Side-chain swaps in a minibinder for the TAF14b YEATS domain

Target, the YEATS domain of Arabidopsis thaliana transcription initiation factor TFIID subunit 14b: KLKDIEISVPIVYGNVAFWLGKKASEYQSHKWAVYVRGATNEDISVVVKKVVFQLHSSFNSPTRVIEEPPFEVSESGWGEFEIAMTLHFHSDVCDKPLSLYHHLKLYPEDESGPLTMKKPVVVESYDEIVFPDPSESFLARVQNH

Starting design, an 80-residue minibinder: QNNPEMDVWLRKRTTVMYDLELDDEEFEEEHEEGVIEAEAEQGGELNEDQAFEVLLEVIIAIILRKALALARAALRKIRQ

The site has two main parts. A binder strand, residues 9 to 18, pairs with the target strand running from Val122 to Val130. The binder's second helix lies across target Val16, Phe18, Lys31 and Tyr35 and reaches the loop around Thr40.

Every structure and binding effect described here is predicted by computation, not measured. Each step makes one or two swaps in the reference, the best design so far.

1. What happens when binder glutamate 5 goes to histidine and isoleucine 63 to leucine? Result: The pair is predicted to be neutral, and the reference stays. His5 gives a binder loop a contact with target Pro132. On the second helix, Leu63 meets target Val16, Phe18 and Pro120 just as isoleucine does, as might be expected of hydrophobic side chains of equal size.

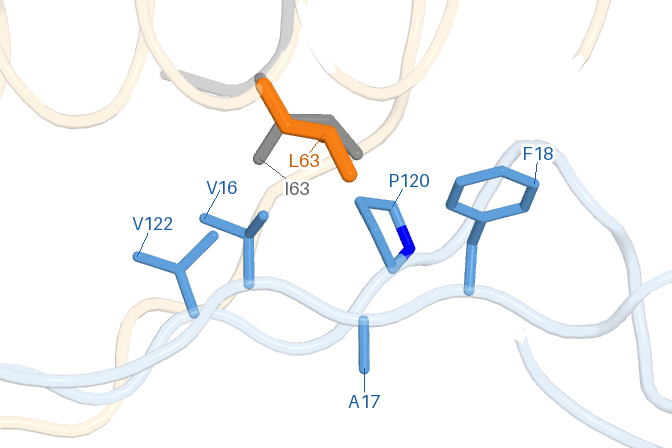
Isoleucine 63 to leucine, with the old side chain gray, the new one orange, and target residues including Val16, Phe18 and Pro120 blue. Each close-up shows one of several predicted models, with close polar atoms joined by dashes; a bond that most other predictions lack is treated as absent in the text.

2. What comes of changing binder methionine 6 to aspartate and aspartate 7 to glycine? Result: The predicted effect is neutral, so neither swap is kept. Loop position 6 only grazes the target with either side chain. Gly7 gives up a salt bridge to target Lys96, which suggests that the bridge matters little or that other changes offset its loss.

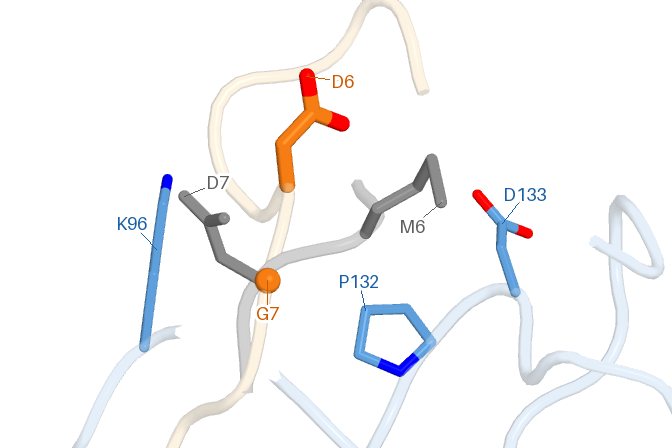
Methionine 6 to aspartate and aspartate 7 to glycine, near target Lys96, Pro132 and Asp133.

3. How does binder alanine 67 to histidine fare? Result: It is predicted to be strongly deleterious and is dropped. Alanine, on the second helix, makes only glancing contact, whereas histidine hydrogen-bonds to target Arg37, Glu124 and Tyr126. Meanwhile, binder Arg13 and Tyr18 lose their packing against target Tyr126 and Glu124, respectively. The ring may crowd the neighboring strand pairing at a cost the new bonds cannot repay.

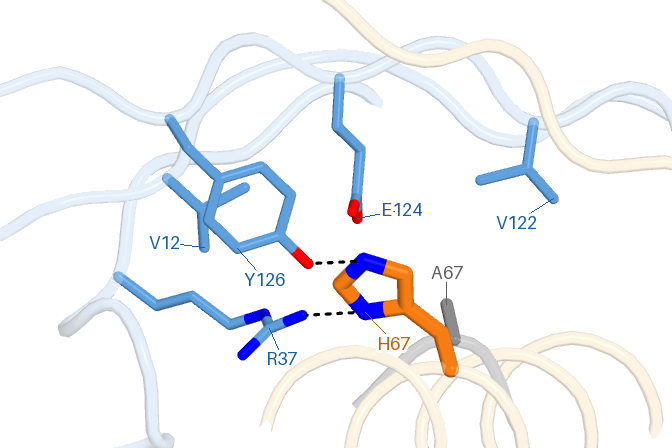
Alanine 67 to histidine, among target Arg37, Glu124 and Tyr126.

4. What does binder valine 16 to isoleucine do? Result: The swap is predicted to be neutral, leaving the reference unchanged. Both residues suit a strand, and both make a backbone hydrogen bond with target Glu124. Isoleucine also reaches target Tyr126, but binder Arg13 loses contact with that ring, so the changes may cancel.

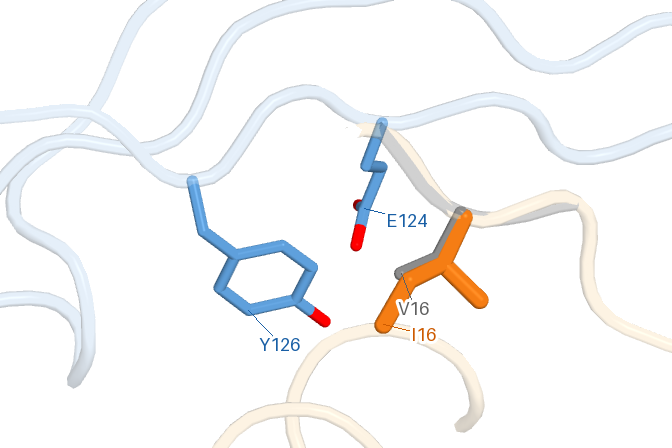
Valine 16 to isoleucine, beside target Glu124 and Tyr126.

5. What follows from binder tyrosine 18 to isoleucine with isoleucine 60 to phenylalanine? Result: Together they are predicted to be neutral and are not carried forward. Ile18 keeps the strand's backbone bond to target Val122 but loses side-chain contact with Glu124. On the helix, the larger Phe60 adds target Val16 to the patch around Phe18 and Ala33. The separate effects are unresolved.

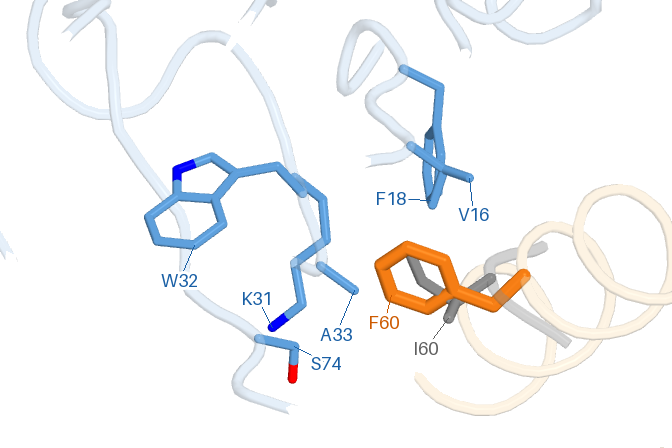
Isoleucine 60 to phenylalanine, with target Val16, Phe18, Lys31 and Ala33.

6. What is the effect of binder leucine 56 to glutamine? Result: This swap is predicted to be beneficial, and the variant becomes the reference. Both side chains reach from the second helix to target Phe18, Leu20 and Lys31, so those contacts alone do not explain the gain. A polar amide may suit the surroundings of the charged lysine better. Elsewhere, binder Leu20 gains contact with target Val122.

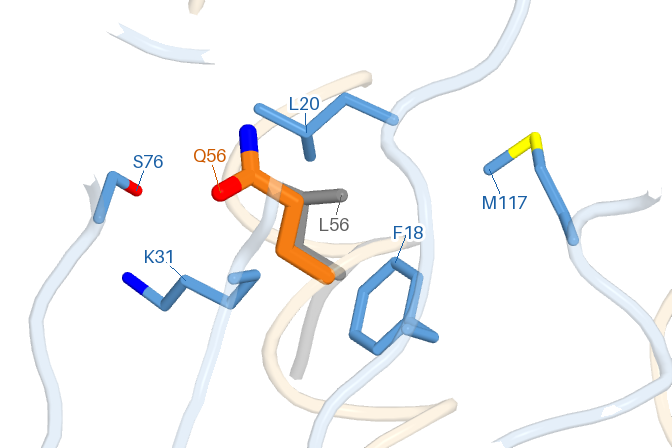
Leucine 56 to glutamine, beside target Phe18, Leu20 and Lys31.

7. How do binder phenylalanine 27 to valine and leucine 75 to valine fare together? Result: The pair is predicted to be beneficial, and both swaps join Gln56 in the reference. On the first helix, Val27 lacks phenylalanine's steady contact with target Lys118 in this model. On the second, position 75 shifts from target Ala39 to Thr40. These contacts offer no clear explanation, and neither swap can be credited alone.

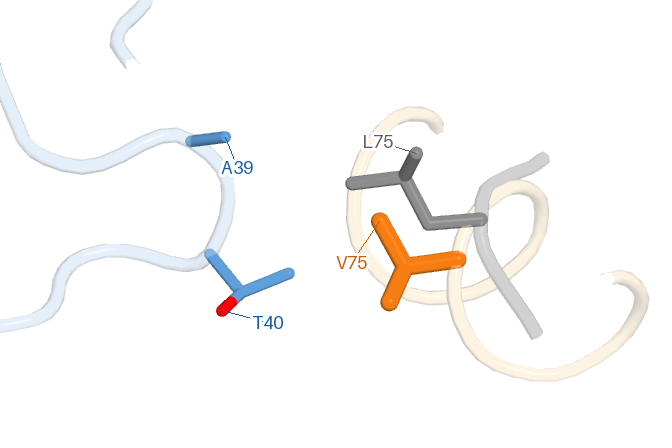
Leucine 75 to valine, next to target Ala39 and Thr40.

8. What if binder valine 8 goes to isoleucine? Result: The prediction is neutral, so valine stays. This loop residue sits against target Phe89, Cys94, Leu98 and Phe131. Isoleucine keeps all but Leu98, suggesting that the hydrophobic patch accepts the extra carbon without rewarding it.

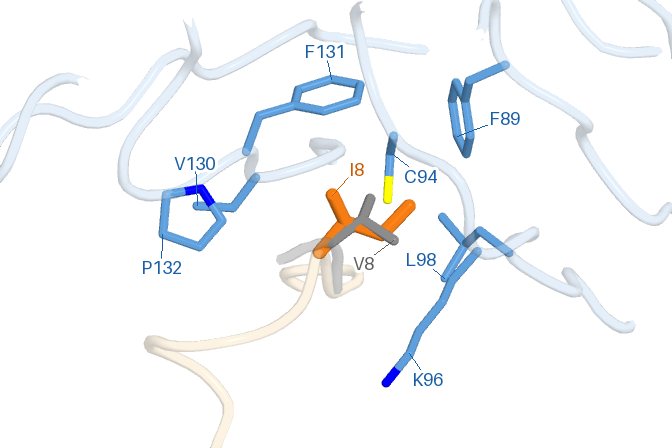
Valine 8 to isoleucine, among target Phe89, Cys94, Leu98 and Phe131.

9. What comes of binder isoleucine 60 to tyrosine? Result: It is predicted to be neutral and is not kept. Tyrosine retains target Phe18, Lys31 and Ala33, trades Trp32 for Val16, and hydrogen-bonds to Glu72 and Ser74. Those bonds may merely replace ones that the polar groups would otherwise make with water.

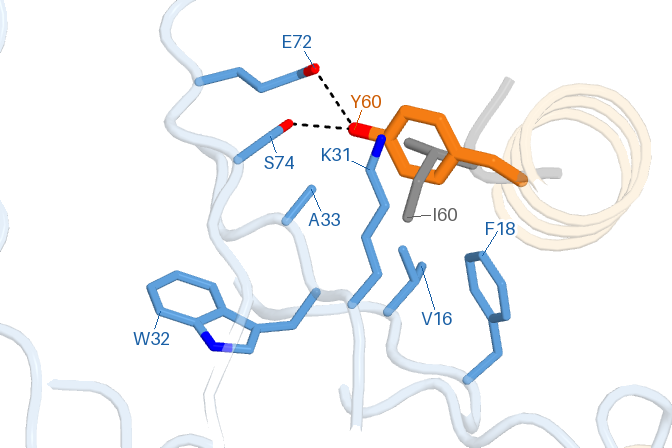
Isoleucine 60 to tyrosine, with target Val16, Phe18, Glu72 and Ser74.

10. How does the design respond to binder leucine 68 to threonine? Result: The reference holds, as the swap is predicted to be neutral. The shorter threonine still reaches from the second helix to target Arg37 and Asn41 but loses Thr40. This polar patch seems not to require a large hydrophobic partner.

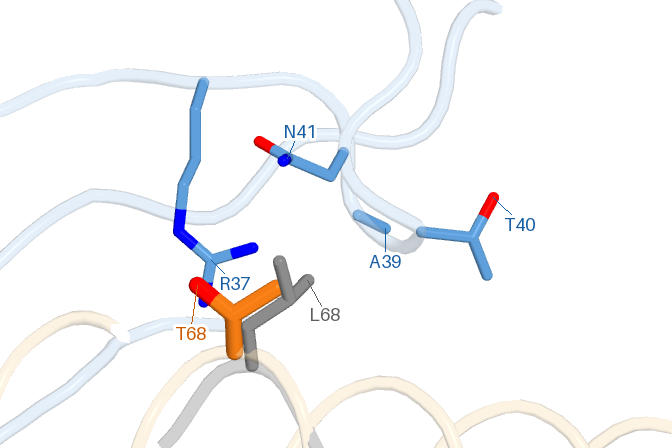
Leucine 68 to threonine, near target Arg37, Thr40 and Asn41.

11. What happens when binder valine 8 to isoleucine is combined with arginine 13 to glutamine? Result: The combination is predicted to be neutral, and neither swap is kept. Ile8 again loses target Leu98. On the strand, Gln13 replaces the salt bridge to target Glu128 with simple contact and adds a backbone bond to Tyr126. Since Ile8 alone is neutral in step 8, the charge at binder position 13 appears dispensable.

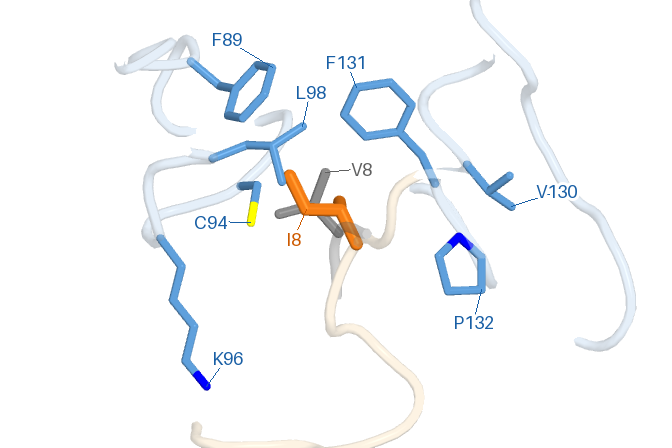
Valine 8 to isoleucine, beside target Phe89, Leu98 and Phe131.

12. What do binder threonine 14 to alanine and isoleucine 63 to threonine do? Result: They are predicted to be slightly beneficial, and both enter the reference. Ala14 keeps the strand's backbone bond to target Tyr126, and Thr63 keeps the helix against target Val16 and Pro120. Elsewhere, binder Leu20 gains a backbone bond to target Pro120. Smaller side chains may let the chains settle together, though neither swap is tested alone.

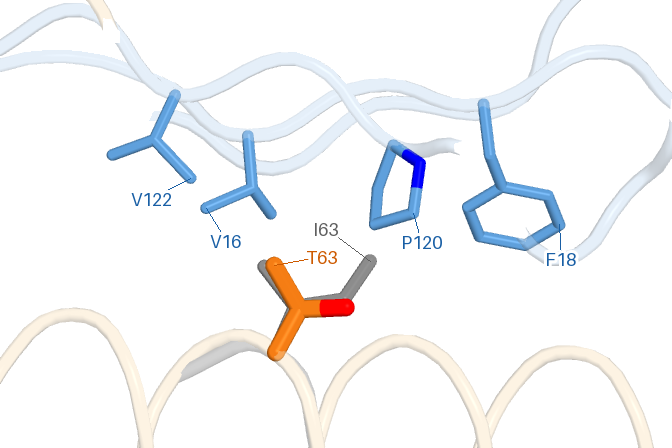
Isoleucine 63 to threonine, with target Val16, Phe18 and Pro120.

13. What follows from binder tryptophan 9 to leucine? Result: A slightly deleterious effect is predicted, so tryptophan stays. Leucine preserves the backbone bond to target Val130 but no longer rests against that residue. Binder Val8 and Leu10 also lose target Leu98, so the broad indole ring may help seat this end of the strand.

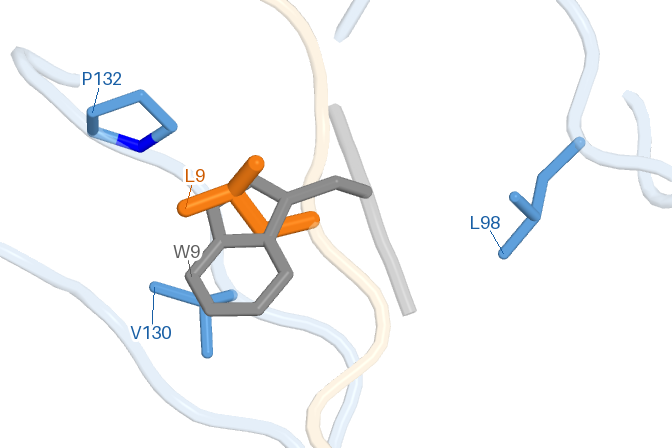
Tryptophan 9 to leucine, near target Leu98, Val130 and Pro132.

14. What is the effect of binder tyrosine 18 to tryptophan? Result: The swap is predicted to be neutral and is not adopted. Either aromatic residue lies against target Val122 and bonds to its backbone, so the larger ring appears to add little.

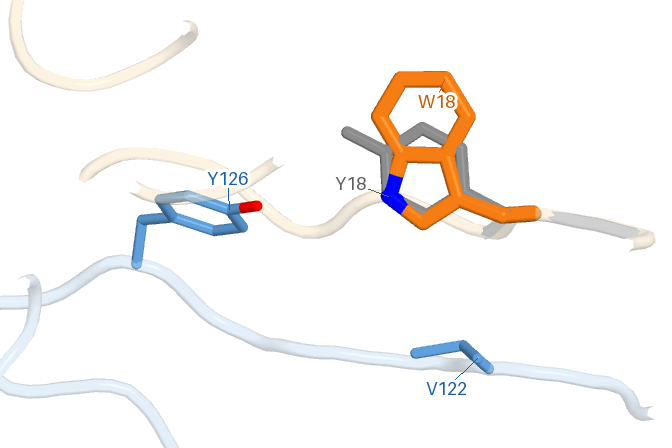
Tyrosine 18 to tryptophan, beside target Val122 and Tyr126.

The best design overall is the reference from step 12: QNNPEMDVWLRKRATVMYDLELDDEEVEEEHEEGVIEAEAEQGGELNEDQAFEVLQEVIIAITLRKALALARAAVRKIRQ

It carries Ala14, Val27, Gln56, Thr63 and Val75. It is predicted to be far better than the starting design, and its interface is modelled with confidence.

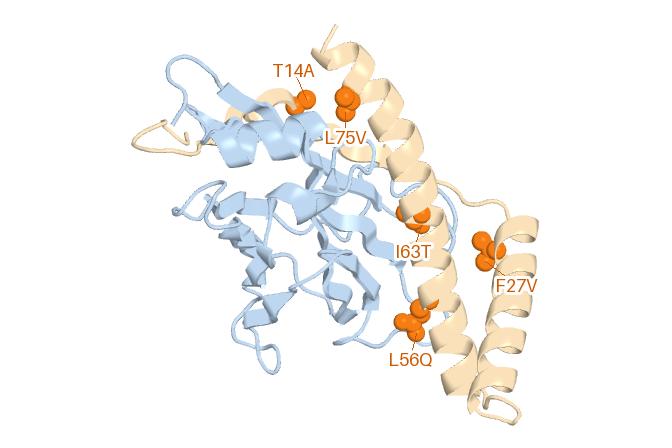
The final complex, with the target pale blue, the binder pale orange, and side chains that differ from the start as orange spheres.

What does this target want from a binder? The predictions favor a strand and adjoining loop whose backbone pairs with the target from Lys118 to Val130. At one end, hydrophobic binder residues Val8 and Leu10 cover the patch around target Leu98, and tryptophan is slightly preferred to leucine at position 9. Binder positions 13, 14, 16 and 18 tolerate the alternatives tried, all of which preserve backbone bonding.

Along the second helix, the favored design sets hydrophobic Ile59, Ile60 and Leu64 against the target surface formed by Val16, Phe18 and Tyr35, with no evident gain from an aromatic residue at 60. Glutamine is preferred to leucine at binder position 56, the only gain traced to a single swap. Smaller residues are favored as pairs: Val27 with Val75 and, slightly, Ala14 with Thr63.

The clearest thing to avoid is histidine in place of the small Ala67, and perhaps other bulky residues there. Added side-chain hydrogen bonds, whether from binder position 60 or 67, are not enough to improve predicted binding.